Substitutions in a nanobody against a cyanobacterial protein

A tryptophan sits in a loop of the target, a nuclear transport factor 2 domain-containing protein from Cyanobacteriota, with a phenylalanine beside it on the adjoining strand. Our binder is a nanobody modelled against this site. Every structure here is predicted, and every outcome rests on a computed score for the interface, not on a measurement.

Target: MSAVQSKESIDIQGINEPRIQQYFQSLNGSDYEKTASLFAESGVMHPPFESGITGRDAILSYLHKEAIDIKAYPREAISRILEDNQTQIKVAGKVETPWFGVNVSWLFTLNENLQILDVKIKLLASPQELLSLRK

Starting nanobody: EVQLVESGGGLVQPGGSLRLSCAASGFTFNTYFMAWYRQAPGKGRELVAGIFSNGYPYYADSVKGRFTISRDNAKNTLYLQMNSLRPEDTAVYYCAALGRDPDTGKPERHWGQGTLVTVSS

Predicted structure:
Amino acid sequence: MSAVQSKESIDIQGINEPRIQQYFQSLNGSDYEKTASLFAESGVMHPPFESGITGRDAILSYLHKEAIDIKAYPREAISRILEDNQTQIKVAGKVETPWFGVNVSWLFTLNENLQILDVKIKLLASPQELLSLRK
Amino acid sequence: EVQLVESGGGLVQPGGSLRLSCAASGFTFNTYFMAWYRQAPGKGRELVAGIFSNGYPYYADSVKGRFTISRDNAKNTLYLQMNSLRPEDTAVYYCAALGRDPDTGKPERHWGQGTLVTVSS
Repeated sequence: MSAVQSKESIDIQGINEPRIQQYFQSLNGSDYEKTASLFAESGVMHPPFESGITGRDAILSYLHKEAIDIKAYPREAISRILEDNQTQIKVAGKVETPWFGVNVSWLFTLNENLQILDVKIKLLASPQELLSLRK
Repeated sequence: EVQLVESGGGLVQPGGSLRLSCAASGFTFNTYFMAWYRQAPGKGRELVAGIFSNGYPYYADSVKGRFTISRDNAKNTLYLQMNSLRPEDTAVYYCAALGRDPDTGKPERHWGQGTLVTVSS
């Protein structure tokens, strides 16, 4: 089955958006400059227990402090196109931290150029928590 | 020096309840993710429940609905209320403080000595 030539490919059931795959690939490879570069210049990352972090430089600094030894394992996603040609993608999966693994959702909003305007990261109570795109 | 001291373990019958406490000192308690882990004989430690500094709780599937984690930031104390206990809940329960070095971002973890919970008829 899995004859993937390169192990850096991230297979997320339900979408085929290279920018989201690159986000997870770069994060897992500790290439935080690449991860931050996927955001729009004033894009925002919302960790589950912190205020939003705005801008590539702030996001890069955050990743160097908080993402060390964290691996994300996205499993599945759903997406929709918003009225202003932005794309919303909700991903569910798991994050392994140095201390424990947790179920997580990421709600990405991409602009027309497929840069990340916003990502909201939420802890899930179980791996079966419903994927839904609600306002 | 970081110290975590668990209490409240013991022997209880299936279906019973216990409340674990963890007294913490030597760090800024209200900024840390606090957790309860457990270790059954011959197994690794597993996360049972965690609670973020803002009070948001997380539970392993196996204990959801039966266990309630809470923290009292004024008393630097972490709690675990365990209801409807089952024999498979038998383990040493460890309080943990999880965070990162503020200068380097390197993960830190601190463990208590553990408190034994035995669920047996």

Numbering is sequential along each chain and follows no antibody scheme. The tryptophan is target Trp99, which meets the nanobody's CDR3 loop, while target Phe100, Val102 and Leu123 mostly face CDR1, CDR2 and the framework. Each variant is made from, and compared with, the best design so far, called the parent.

We begin with three CDR3 substitutions, G99V, G105I and P107F. Binder Gly99 grazes target Trp99, Gly105 grazes target Lys65 and Ile68, and Pro107 rests against target Pro98 and Trp99. The variant comes out behind in the prediction and has no reliable pose. Added bulk may crowd the loop, but no single substitution can be blamed.

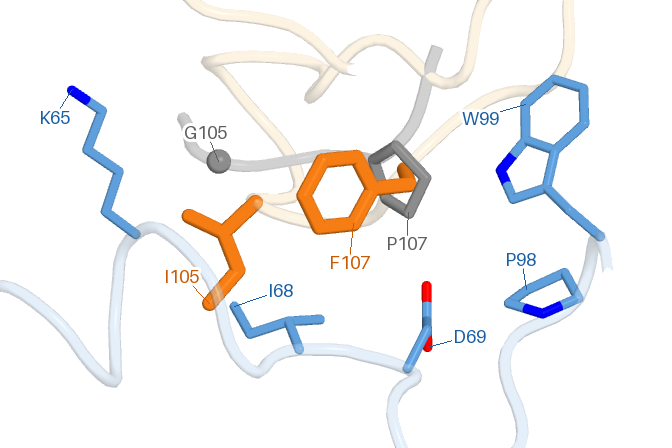
P107F and G105I near target Lys65, Ile68, Pro98 and Trp99, with old side chains gray, new ones orange and target residues blue. These views use one predicted model apiece and draw its polar contacts as dashes; some don't hold up in repeat predictions, and the text doesn't count them.

T104D changes a CDR3 threonine that brushes target Ile68. The score is essentially unchanged, and the parent stays. Aspartate makes the same glancing contact, probably too peripheral for its charge to matter.

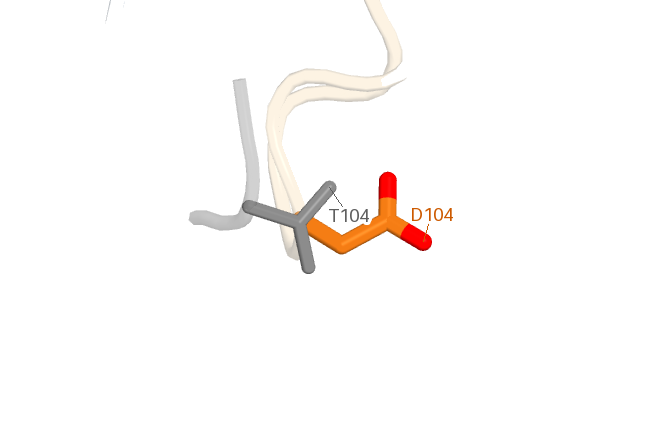
T104D, with no target residue close enough to be drawn.

Y58F, L98G and R100G come together. Binder Tyr58 touches target Val102, and Leu98 lies against target Trp99 and Phe100. Binder Arg100 contacts target Glu66, Ile68 and Trp99, hydrogen bonding to the backbone of the first two and forming a salt bridge with Glu66. The predicted effect is negative, and placement becomes uncertain. The glycines remove much contact surface, a plausible but unisolated cause.

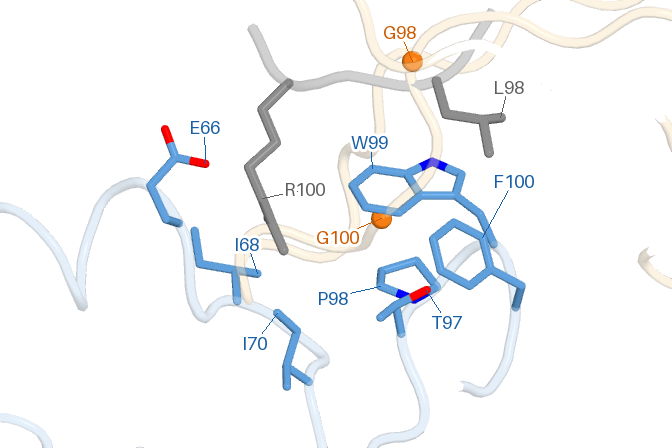
R100G and L98G, laid onto the parent's pose, near target Glu66, Ile68, Trp99 and Phe100.

Another variant combines Y56F, R100P and R109S. Besides binder Arg100, it replaces Tyr56, which touches target Leu123, and Arg109, which meets target Trp99 and hydrogen bonds to the backbone of target Pro98. It is inferior by the score, with no dependable pose. Lost hydrogen bonds or proline's constraint on the loop could contribute.

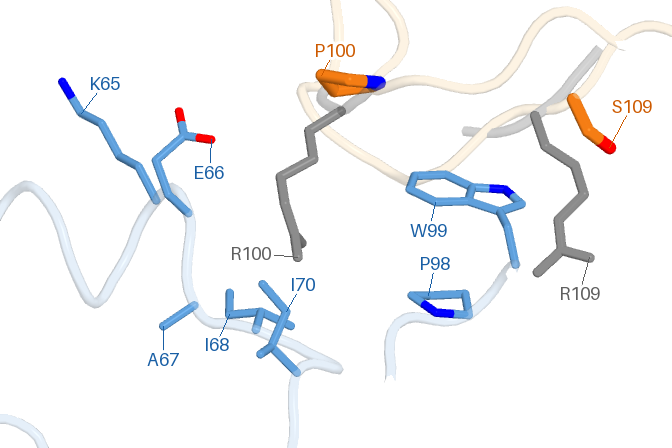
R100P and R109S near target Glu66, Ile68, Pro98 and Trp99.

P107M alone replaces the proline lying against target Pro98 and Trp99. It is expected to hurt, and its contacts cannot be assigned. The compact, rigid ring may shape CDR3 around the tryptophan in a way larger side chains cannot.

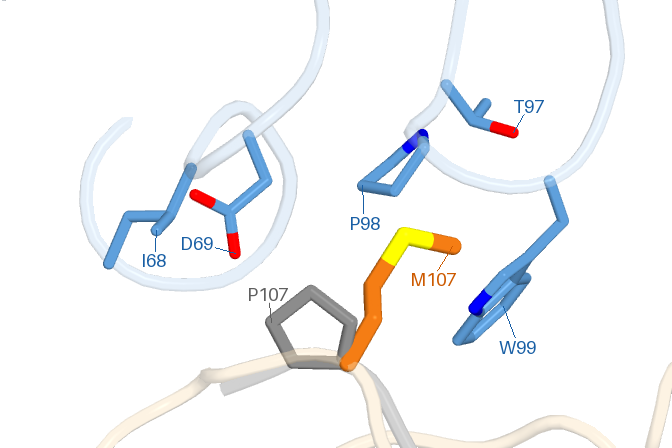
P107M near target Asp69, Pro98 and Trp99.

In CDR1, F33I replaces a ring that leans on target Phe100. This variant comes out ahead in the prediction and becomes the parent. Ile33 touches target Trp99, while binder Arg100 loses its hydrogen bond to the target's Glu66 backbone. A smaller, branched hydrophobe may fit more easily beside the two target aromatics.

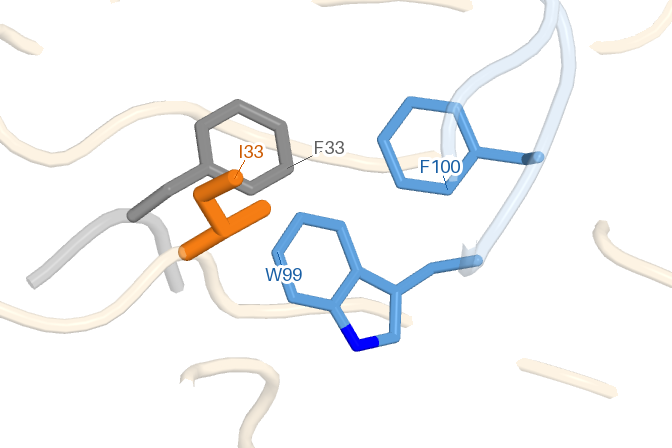
F33I beside target Trp99 and Phe100.

R100W replaces an arginine that now hydrogen bonds to the backbone of target Ile68, pairs with target Asp69 and lies against Trp99. The substitution is expected to reduce affinity sharply, and no trustworthy pose emerges. Tryptophan offers surface, but probably cannot reproduce arginine's flexible, charged reach.

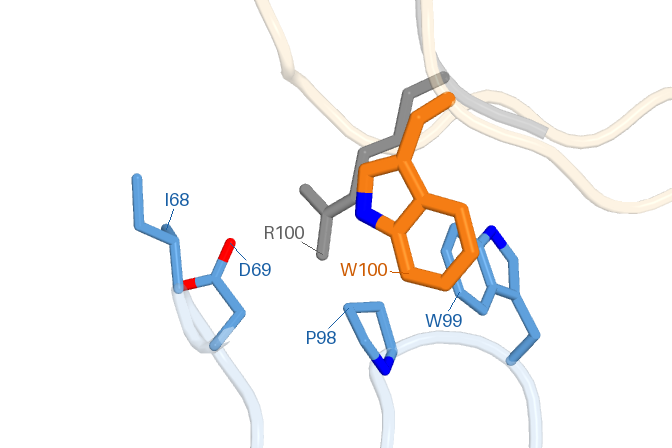
R100W near target Ile68, Asp69 and Trp99.

N54D alters a CDR2 asparagine resting on target Phe49. The predicted effect is strongly negative, leaving the pose unresolved. Since the two side chains have similar shapes, the likely problem is a negative charge shielded from water by an aromatic ring.

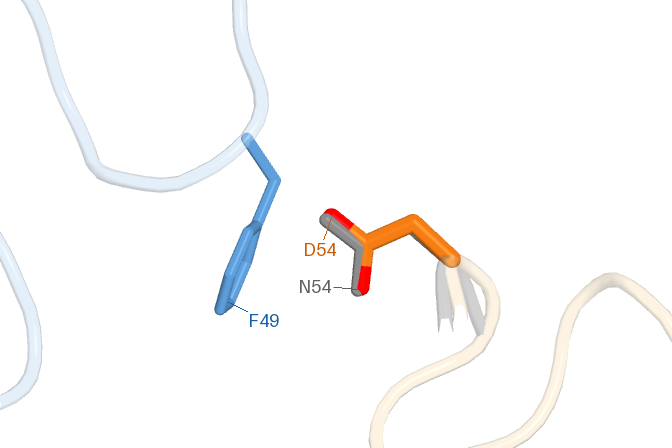
N54D, laid onto the parent's pose, beside target Phe49.

R100G, now on its own, removes the side chain that reaches target Ile68, Asp69 and Trp99. The variant falls far behind in the prediction and cannot be placed reliably. Taken with the tryptophan result, this suggests that arginine's particular chemistry matters more than size.

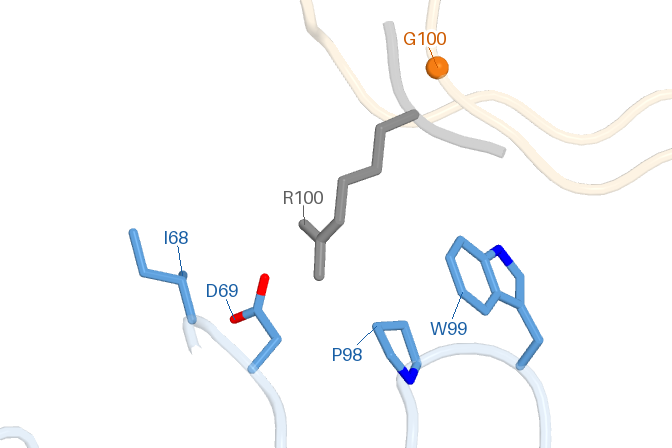
R100G, laid onto the parent's pose, near target Ile68, Asp69 and Trp99.

Next come Y56R, L98G and P107I. Binder Tyr56 here touches target Phe49 and Leu123, while binder Leu98 and Pro107 both meet target Trp99, along with Phe100 and Pro98 respectively. The combination is far inferior by the score and lacks a credible pose. Each substitution could disturb hydrophobic packing, and their shares cannot be separated.

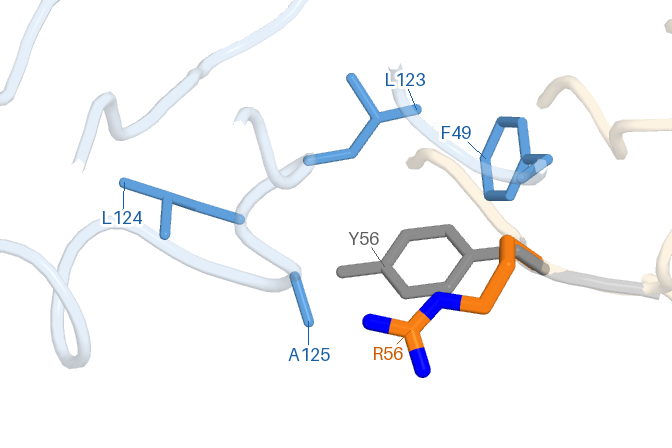
Y56R, laid onto the parent's pose, near target Phe49 and Leu123.

L98F enlarges the CDR3 leucine nestled against target Trp99 and Phe100. It is expected to hurt greatly. No reliable contacts are available, but a rigid ring may simply not fit the space that leucine fills.

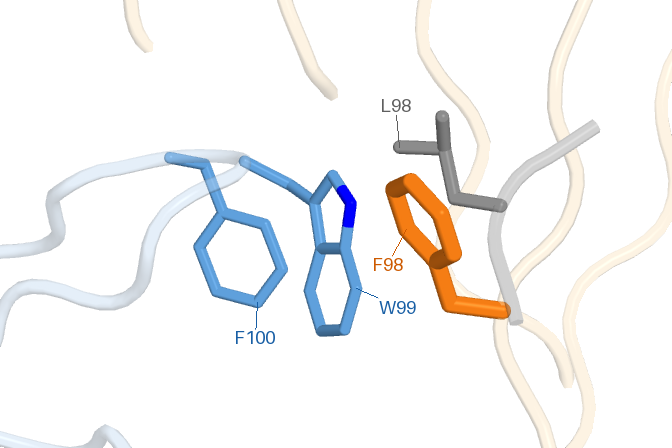
L98F beside target Trp99 and Phe100.

F52R replaces a CDR2 ring that contacts target Phe49 and Leu123. The variant lands far behind in the prediction, with its placement in doubt. This greasy patch presumably offers nothing to compensate a buried charge.

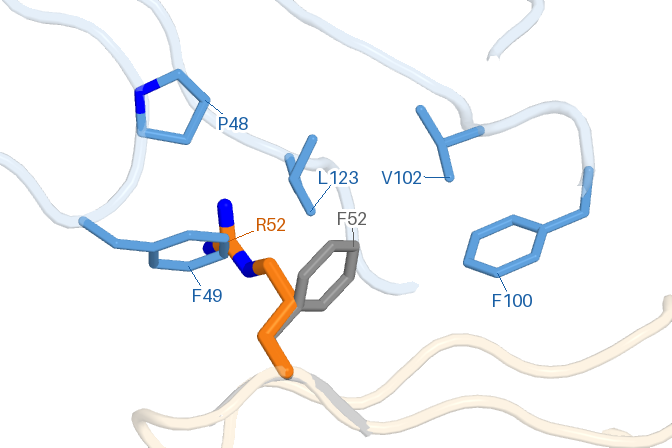
F52R, laid onto the parent's pose, near target Phe49, Phe100 and Leu123.

Y58L changes a CDR2 tyrosine that touches target Val102 and, in this parent, hydrogen bonds to the backbone of target Gly101. It is expected to enhance affinity and is carried forward with F33I. Leu58 gives up that bond but contacts both target Phe100 and Val102, and binder Arg100 regains its packing and backbone hydrogen bond with target Glu66. Better nonpolar fit seems to outweigh the lost hydroxyl.

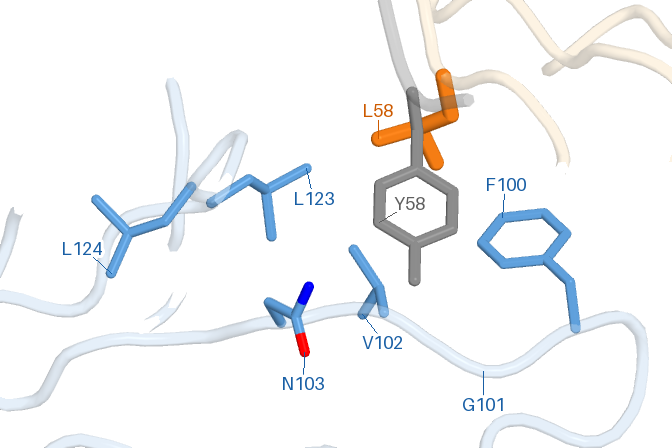
Y58L near target Phe100, Gly101 and Val102.

R100L replaces the arginine as it bonds to the backbone of target Glu66 and Ile68 and lies against Glu66 and Trp99. The predicted effect is negative. Leucine retains only the Trp99 contact, although binder Ile33 also picks up contact with that ring. The missing hydrogen bonds probably explain the decline.

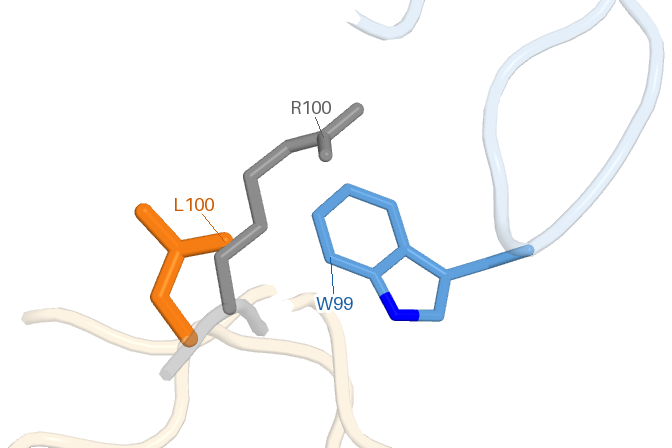
R100L beside target Trp99, with the parent laid onto the variant's pose.

K106R exchanges a CDR3 lysine that has no consistent target contact. The variant is superior by the score and becomes the parent. Arg106 only skims target Ile68, so the contacts do not explain the gain.

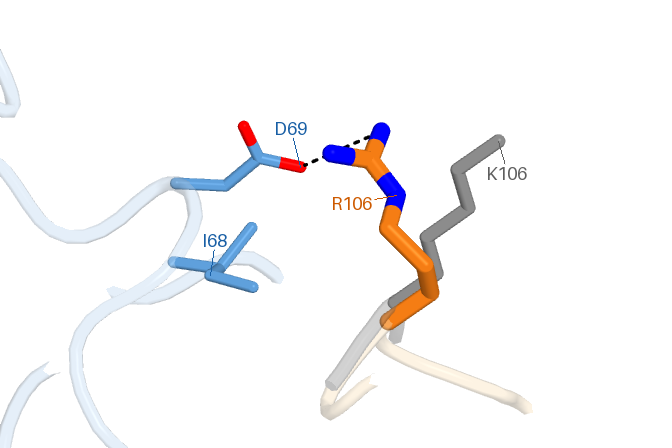
K106R near target Ile68 and Asp69.

S53H, E108L and R109E are made together. Binder Ser53 has no lasting target contact, Glu108 hydrogen bonds through its own backbone to target Trp99, and Arg109 touches that tryptophan while bonding to the backbone of target Pro98. The set is expected to help and is kept. His53 still makes no regular contact, Leu108 grazes target Trp99, and Glu109 rests against it. Both hydrogen bonds are gone, so the contacts leave this gain unexplained, and no one substitution earns the credit.

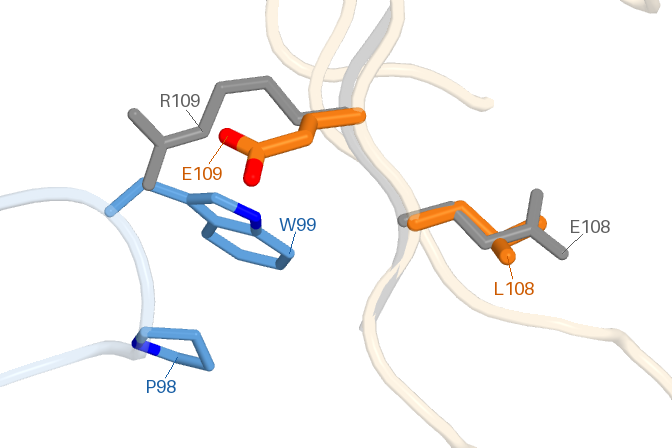
R109E and E108L near target Pro98 and Trp99.

That variant is the best overall, carrying F33I, S53H, Y58L, K106R, E108L and R109E. It comes out far ahead of the start in the prediction, with a confidently modelled interface.

Final nanobody: EVQLVESGGGLVQPGGSLRLSCAASGFTFNTYIMAWYRQAPGKGRELVAGIFHNGYPLYADSVKGRFTISRDNAKNTLYLQMNSLRPEDTAVYYCAALGRDPDTGRPLEHWGQGTLVTVSS

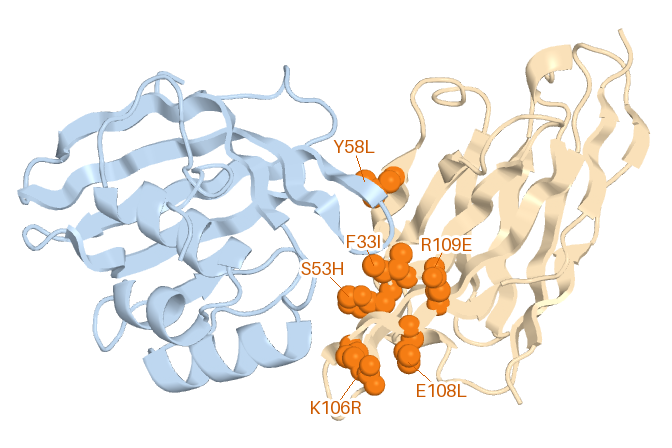
The final complex, with the target pale blue, the binder pale orange and side chains that differ from the start as orange spheres.

The predictions favor a binder that surrounds target Trp99 and Phe100 with moderately sized hydrophobic side chains: Ile33, Leu58, Leu98 and Pro107. They also favor arginine at binder position 100, where it can lie along target Trp99 and hydrogen bond to the backbone of target Glu66 and Ile68. Over target Phe49 and Leu123, the preferred design keeps aromatic Phe52 and Tyr56, with neutral Asn54 alongside. In the framework, Leu47 touches target Phe100, while Tyr37 and Lys64 bond to the backbone of target Trp99 and Ala125 respectively, though no variant tests them.

By the same predictions, the things to avoid in the binder are charge against the hydrophobic patch, as with Arg52 or Asp54, a ring at 98, and the loss of Pro107 or Arg100. At 33 and 58, branched aliphatic side chains are preferred to the larger aromatics they replace.